A phenylalanine in a loop, with charged residues close by, is the landmark of this site on the BH2148 protein from Halalkalibacterium halodurans. The binder is a nanobody.

Target sequence: MRVITCHPKEAPIVEELPFGVKDVLRHVGEEAMSLRFHYEGKPYTLICSKEGVRVNRQKEIKGLYGRFLLCDRAENDEWQSLNEQEAHQLCEVLATNGFSLDQIVYH

Starting nanobody: QVQLVESGGGLVQAGGSLRLSCAASGFTSSDYNIAWYRQAPGKEREWVAAIDYDAPDTKYADSVKGRFTISRDNAKNTVYLQMNSLKPEDTAVYYCYVQSDIMYWGQGTQVTVSA

Predicted complex (target, then binder):
């Protein structure tokens, strides 16, 4: 599965997770959760640790800490691989422009 | 401190073989998998192969399946990439990669396949 691996202290990269869920849990821990990430009107899945996200009473994301992954929109409750060209384009945008919590929806 | 050192690159004719080595040090038992990536001039870095650290399972990119074999020697903390039936399109810098507390990359080793 092709993802973008993000961490606050590192440049994001396009990474292959060939062992699927096992690789995801190695990246974010066993308490993984999914959020919706929007960029230029397109939805993506953001995978993080439950312990690495802070939500207020209005269910707004107020903090995202530690490593997280971006993959394509989920289909049939399964995480989906990013298209190769799209992954590199989005990764370059994130490396240049950074990441905004306004783009994340608790869902 | 984690360190990754690649070796075994060089110039080879099409149809030839090379064996790359990745000597790894400073890892903990919580490390994930060890992967090979490659980058040709003017192209994005692409995944080639990976070996699971805990359960010795292997995965390959479609472009190298049947030609490349990844293996490891845990006693030497070394991962190998056996490259057979090399093609000019395999020409690239090959990098060893580990995701641990942060992302670790080796310095890279040049592989050049002449027609």
């Amino acid at each position: 599965m092709r993802v973008i691996t993000c961490h606050p202290k590192e440049a994001p990269i396009v990474e292959e997770l060939p062992f699927g869920v096992k690789d995801v849990l190695r990246h974010v821990g066993e308490e993984a959760m999914s959020l919706r990430f929007h960029y230029e009107g397109k939805p993506y899945t953001l995978i993080c640790s439950k312990e690495g996200v802070r939500v207020n009473r209005q269910k707004e994301i107020k903090g995202l800490y530690g490593r997280f992954l971006l993959c394509d929109r989920a289909e049939n409750d399964e995480w989906q691989s990013l298209n190769e060209q799209e992954a590199h384009q989005l990764c370059e945008v994130l490396a240049t422009n950074g990441f905004s919590l306004d783009q994340i929806v608790y869902h | 401190q984690v360190q990754l050192v690649e070796s075994g690159g060089g110039l080879v004719q099409a149809g030839g073989s090379l064996r790359l080595s990745c000597a790894a040090s400073g890892f903990t038992s919580s490390d994930y998998n060890i992967a090979w990536y490659r980058q040709a001039p003017g192209k994005e870095r692409e995944w080639v192969a990976a070996i699971d650290y805990d359960a010795p399972d292997t995965k390959y990119a479609d472009s190298v399946k049947g030609r490349f074999t990844i293996s490891r020697d845990n006693a030497k903390n070394t991962v190998y990439l056996q490259m057979n039936s090399l093609k000019p399109e395999d020409t690239a810098v090959y990098y060893c990669y580990v995701q641990s507390d942060i992302m670790y990359w080796g310095q890279g080793t040049q592989v050049t396949v002449s027609a």

Numbering runs sequentially along each chain, not by an antibody scheme. Every structure and binding verdict here comes from computation, not experiment. Mutations are always in the nanobody, and each variant is compared with its parent, the best design so far.

## Variant 1

Problem: N33 in CDR1 lies against target F19 and hydrogen-bonds to target D23, while I102 in CDR3 touches target E10. Is predicted binding better after N33W/I102F, or not?

Solution: Not. It's far worse, and no reliable pose emerges. Both mutations add bulky rings that may crowd the interface, but this pair cannot show which is responsible.

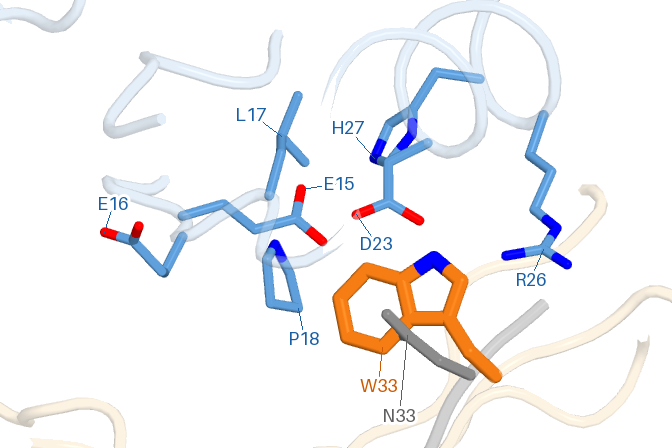
N33W near target P18, D23 and R26, with the old side chain gray, the new one orange and target residues blue. These views use one predicted model apiece and draw its polar contacts as dashes; a bond that most other predictions lack is treated as absent in the text.

## Variant 2

Problem: Y32 in CDR1 rests on target R26, and I51 in CDR2 only grazes target F19. Describe how Y32L/I51L is predicted to bind compared with the parent.

Solution: It is predicted to bind far more weakly, with no trustworthy placement. The old contacts do not explain so large a loss, and neither mutation can be blamed alone.

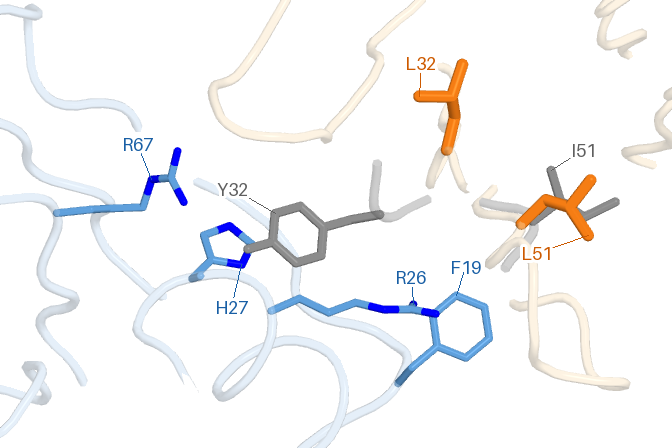
Y32L/I51L laid onto the parent's pose, with target F19 and R26.

## Variant 3

Problem: I51E puts an acid in place of the isoleucine that skims target F19. Any predicted binding penalty?

Solution: Yes, a large one, and the pose is uncertain. This position usually faces a nanobody's core, so a charge here may disturb the support for CDR2.

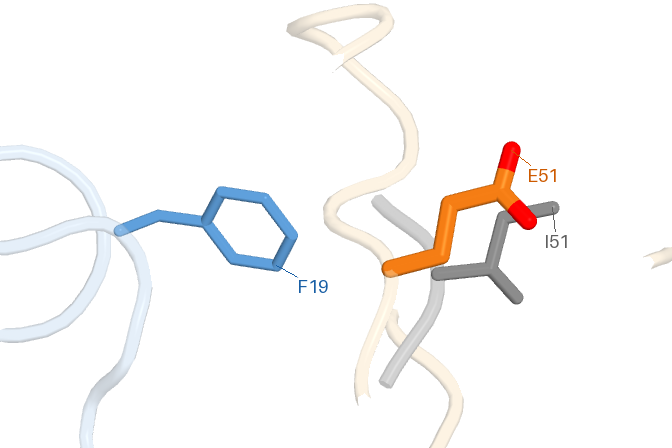
I51E laid onto the parent's pose, with target F19.

## Variant 4

Problem: Y32S removes the ring that leans on target R26. Assuming this variant were built, would it be expected to beat the parent?

Solution: Probably not; they'd be about even. S32 makes no consistent contact with the target, which suggests the ring contributes little. The starting design remains the parent.

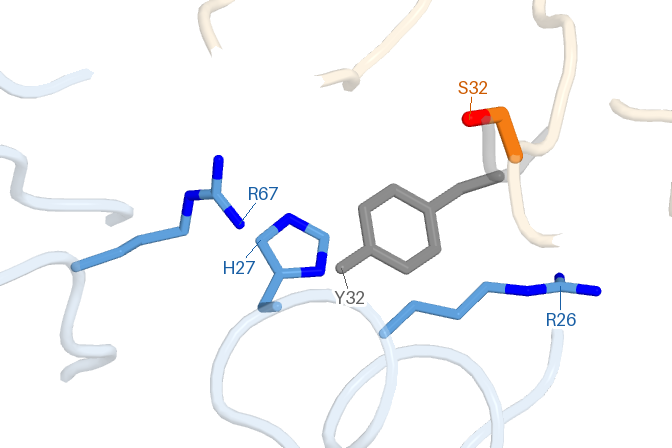
Y32S with target R26, H27 and R67.

## Variant 5

Problem: D52 in CDR2 touches target F19 and forms salt bridges with target K22 and R26. Does D52Y leave predicted binding unchanged?

Solution: No, it goes down sharply, and the model finds no convincing pose. Tyrosine probably costs both the charge that complements these basic helix residues and a compact fit beside F19.

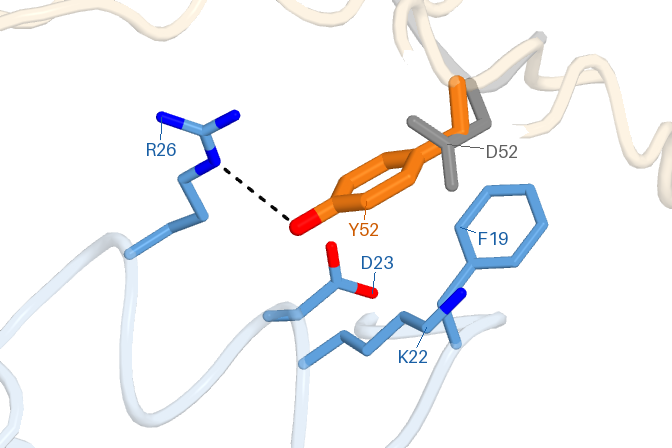
D52Y with target F19, K22, D23 and R26.

## Variant 6

Problem: D57 in CDR2 also sits against target F19. Is predicted binding better after D57F, or not?

Solution: Not. It's much worse, with no dependable pose. Aromatic rings can stack, but a rigid, nonpolar one may fit poorly at this edge of F19.

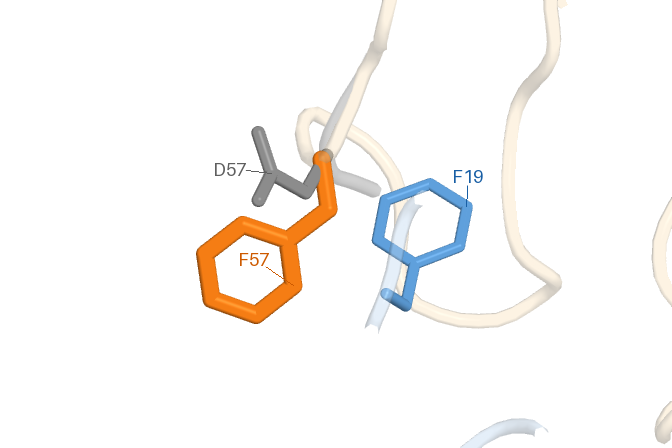
D57F laid onto the parent's pose, with target F19.

## Variant 7

Problem: N33W alone replaces the asparagine that meets target F19 and hydrogen-bonds to target D23. Describe its predicted binding relative to the parent.

Solution: It is predicted to bind far more weakly and cannot be placed reliably. Tryptophan is probably too large to reproduce the D23 bond. N33W suffices to account for variant 1, leaving the effect of I102F unknown.

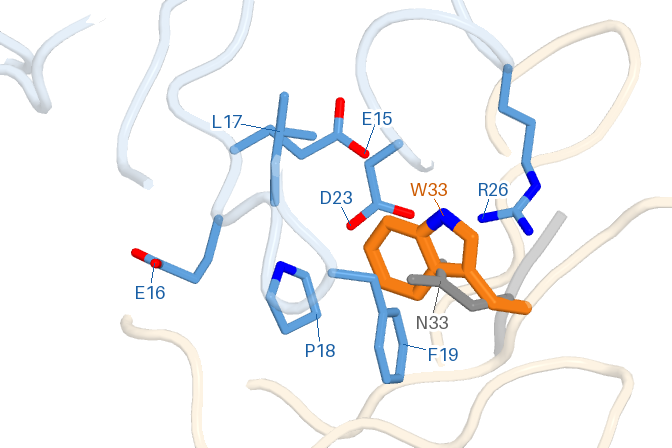
N33W with target P18, F19, D23 and R26.

## Variant 8

Problem: In CDR3, I102 touches target E10. M103 lies across target T5, E10 and I13, and its backbone hydrogen-bonds to E10. Any predicted penalty from I102V/M103S?

Solution: None; it's a bonus, and this variant becomes the parent. V102 touches target K9, while S103 keeps the backbone bond and adds a side-chain hydrogen bond to E10. A hydroxyl may suit that acid better than methionine does, though the two mutations share the credit.

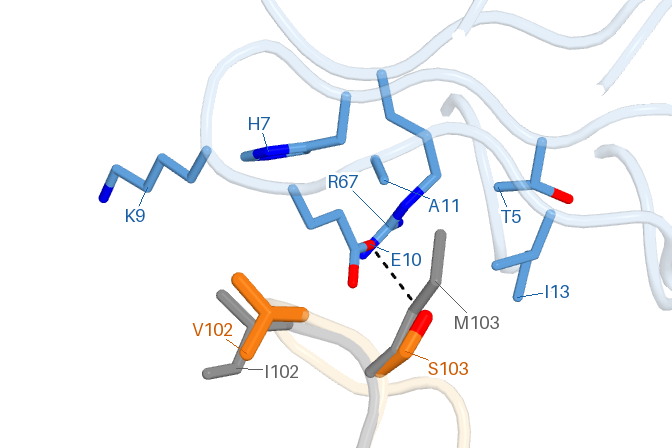
I102V/M103S with target T5, K9, E10 and I13.

## Variant 9

Problem: Q99 in CDR3 nestles against target H27 and R67. Assuming Q99D were built, would it be expected to beat the parent?

Solution: Probably not; it would fall short. D99 forms a salt bridge with R67 and hydrogen bonds with H27 and, through its backbone, target R26. However, it sits near the like-charged target E15, and the V102 contact with K9 and S103 backbone bond to E10 disappear. Repulsion and a shifted loop may outweigh the gains.

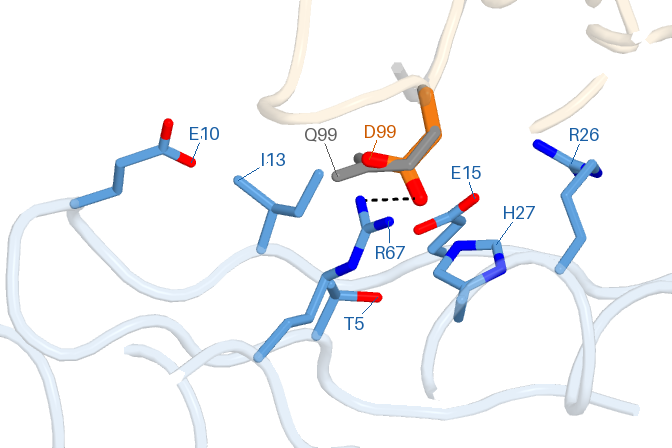
Q99D with target E15, R26, H27 and R67.

## Variant 10

Problem: K59 in CDR2 lies along target P18 and F19. Does K59Y leave predicted binding unchanged?

Solution: No, it drops steeply, and no credible pose remains. Lysine's flexible carbon chain probably follows these two rings in a way that a stiff tyrosine cannot.

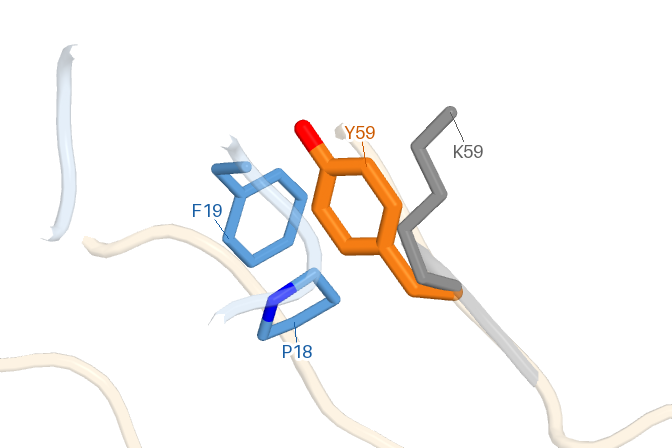
K59Y laid onto the parent's pose, with target P18 and F19.

## Variant 11

Problem: A50 in CDR2 just brushes target P18 and F19. Is predicted binding better after A50M, or not?

Solution: Not. It's far worse, with the complex left uncertain. A light contact need not mean spare room, and methionine may take up space that F19 needs.

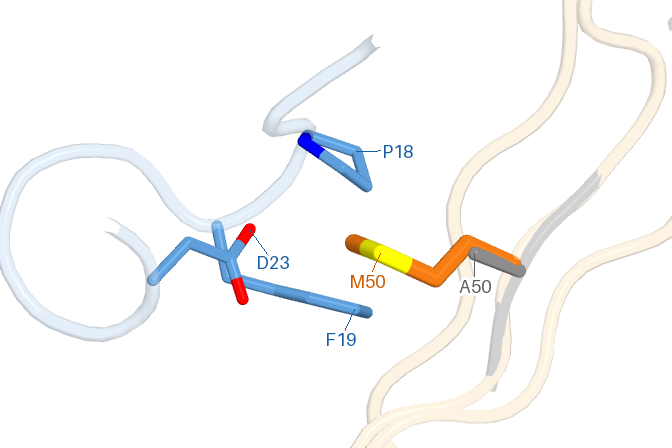
A50M laid onto the parent's pose, with target P18, F19 and D23.

## Variant 12

Problem: D57R reverses the charge of a residue touching target F19. Describe how this variant is predicted to bind compared with the parent.

Solution: Its predicted binding roughly matches the parent's, so it is not kept. R57 still touches F19, despite nearing the positive target K22, and V102 moves from target K9 to E10. Since aspartate and arginine both serve where phenylalanine does not, polarity may matter more here than the sign of the charge.

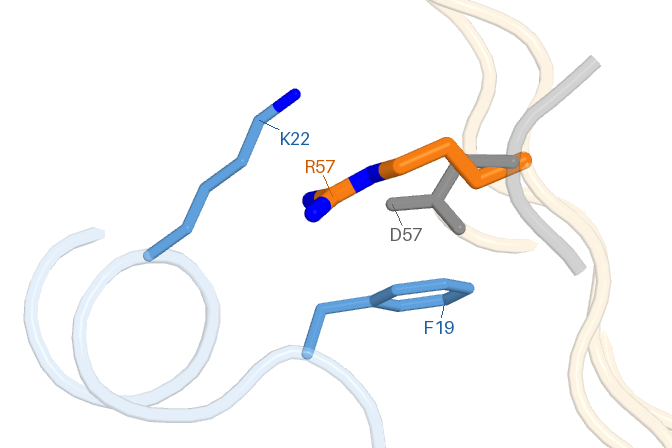
D57R with target F19 and K22.

## Variant 13

Problem: K59H puts a small ring where lysine meets target P18 and F19. Any predicted penalty?

Solution: Yes, a heavy one, without a reliable pose. Histidine and tyrosine fare alike, suggesting that lysine's reach, flexibility or charge matters.

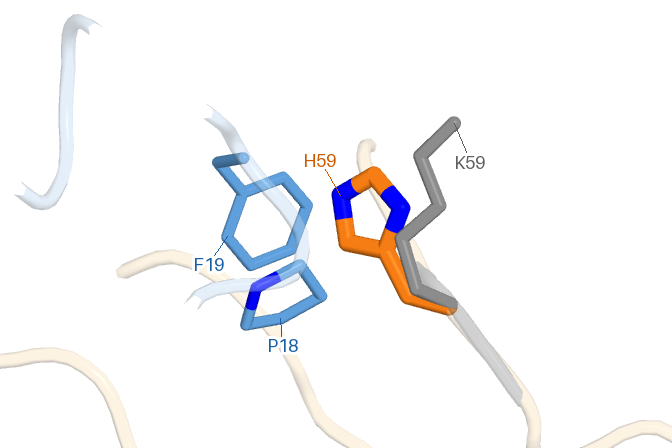
K59H laid onto the parent's pose, with target P18 and F19.

## Variant 14

Problem: Y53 in CDR2 has no lasting contact with the target. Assuming Y53N were built, would it be expected to beat the parent?

Solution: Probably not; it would fall short. N53 makes no regular contact either, but other residues shift. Binder D31 and Y32 gain bonds to target R26, while Y97 loses its packing against target I13, and Q99 against target R67. The tyrosine may help indirectly, by positioning neighboring loops.

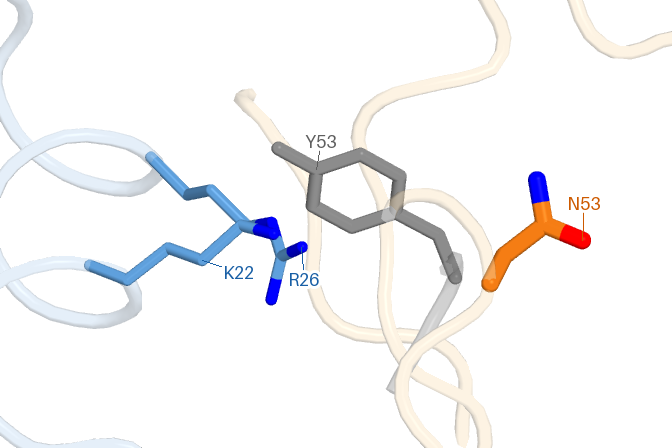
Y53N with target K22 and R26.

## Variant 15

Problem: V102 in CDR3 touches target K9. Does V102L leave predicted binding unchanged?

Solution: No, it goes up, and this variant becomes the parent. L102 settles against target H7 and E10. Its extra reach probably lets it cover the histidine ring and the carbon portion of the glutamate.

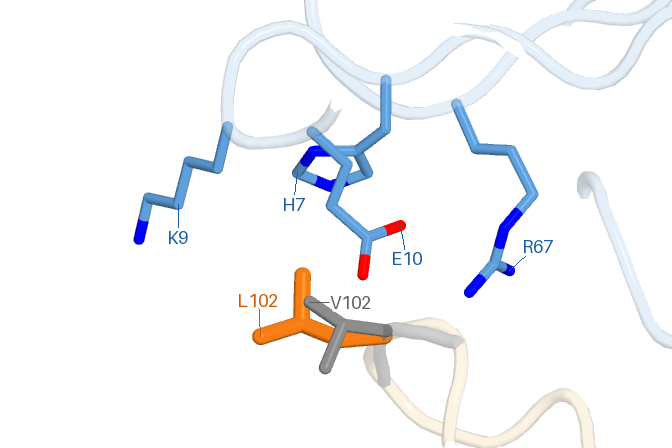
V102L with target H7, K9 and E10.

## Variant 16

Problem: S100 in CDR3 hydrogen-bonds to target R67 through its backbone. Is predicted binding better after S100D, or not?

Solution: Not. It's far worse. D100 keeps that bond and gains a salt bridge with target R26, and Q99 gains bonds to target E15 and E16. Yet Q99 no longer rests on R67, L102 leaves target E10, and S103 loses its backbone bond to E10. The new attraction may pull CDR3 out of position.

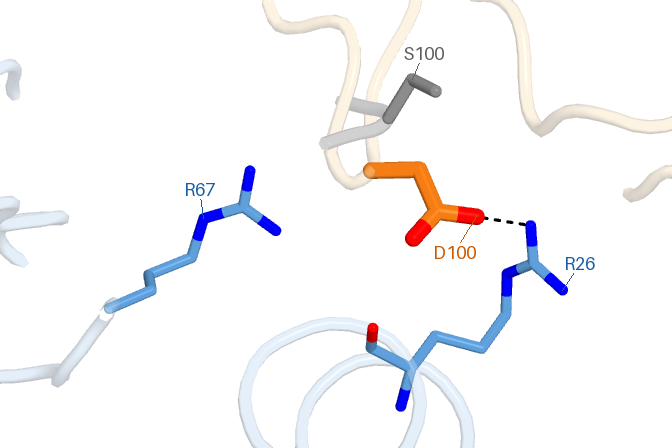
S100D with target R26 and R67.

## Variant 17

Problem: In the current parent, the backbone of D31 in CDR1 hydrogen-bonds to target R26, and A50 presses against target F19. Describe the predicted binding of D31S/A50N relative to the parent.

Solution: It is predicted to bind far more weakly, with no dependable placement. Crowding at position 50 would be consistent with A50M, but D31S is not tested alone and may contribute.

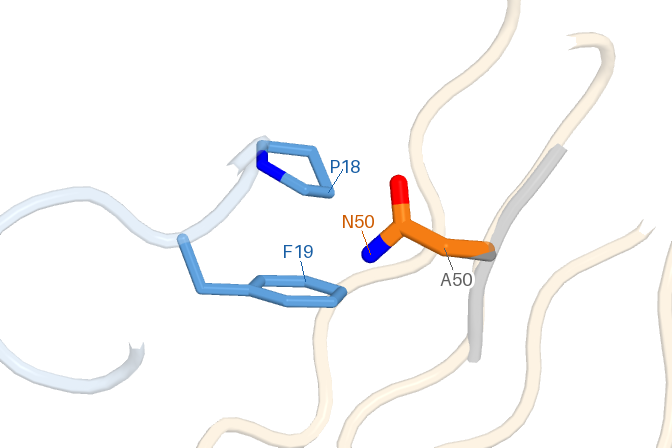
A50N laid onto the parent's pose, with target P18 and F19.

## Variant 18

Problem: D54 in CDR2 forms a salt bridge with target K22. Any predicted penalty from D54S?

Solution: None; it's a bonus, and the variant becomes the parent. S54 makes only glancing contact with K22, so the contacts do not explain the gain. Perhaps removing an acid close to binder D52 and D57 eases repulsion within the loop.

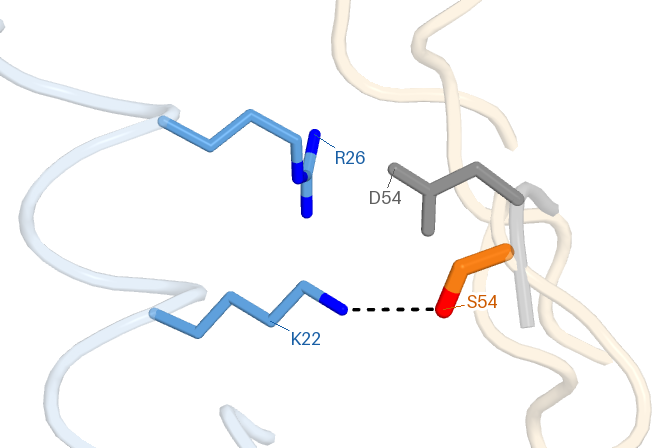
D54S with target K22 and R26.

## Variant 19

Problem: S54T adds a methyl group to the serine that grazes target K22. Assuming this variant were built, would it be expected to beat the parent?

Solution: Probably not; they'd be about even. T54 touches K22 just as lightly, suggesting that either small, neutral side chain serves. Serine stays.

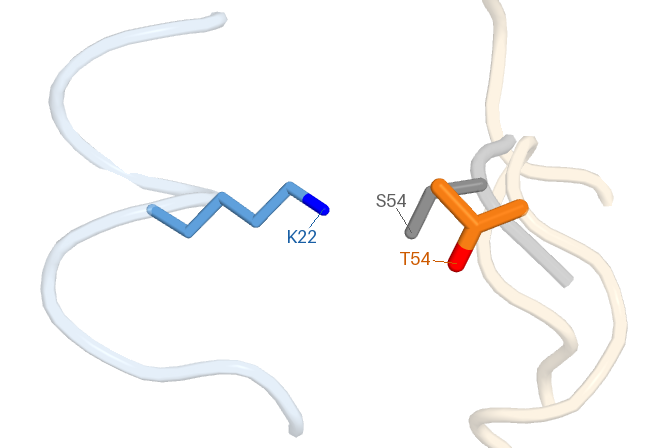
S54T with target K22.

## What this target wants

The best design carries D54S/I102L/M103S relative to the start. It is predicted to bind far better, with a confidently modelled interface.

Final nanobody: QVQLVESGGGLVQAGGSLRLSCAASGFTSSDYNIAWYRQAPGKEREWVAAIDYSAPDTKYADSVKGRFTISRDNAKNTVYLQMNSLKPEDTAVYYCYVQSDLSYWGQGTQVTVSA

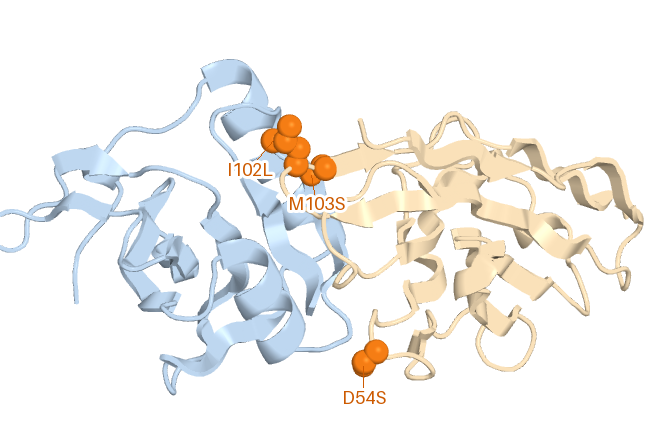
The final complex, with the target pale blue, the nanobody pale orange and side chains that differ from the start as orange spheres.

Around target P18 and F19, the predictions favor keeping a small A50, a flexible K59 and a polar residue at 57. Binder N33 supplies a hydrogen bond to target D23, and D52 an acid for target K22. At binder position 54, a small neutral residue is preferred to another acid. I51 and Y53 are worth retaining despite little direct contact, whereas the ring of Y32 appears dispensable.

In CDR3, the models favor a neutral Q99 against target H27 and R67, backbone bonds from S100 and D101 to R67, leucine at 102 against target H7 and E10, and S103 bonding to E10. Binder Y97 meets target I13 and E15, while framework Y37 and W47 engage target E16 and E44 touches target H88, though none of these is varied.

The predictions argue against new rings at binder positions 33, 52, 57 and 59, extra bulk at 50, and acids at 51, 99 and 100. At 99 and 100, a new salt bridge appears to cost more than it brings, probably because it loosens CDR3's hold on target E10.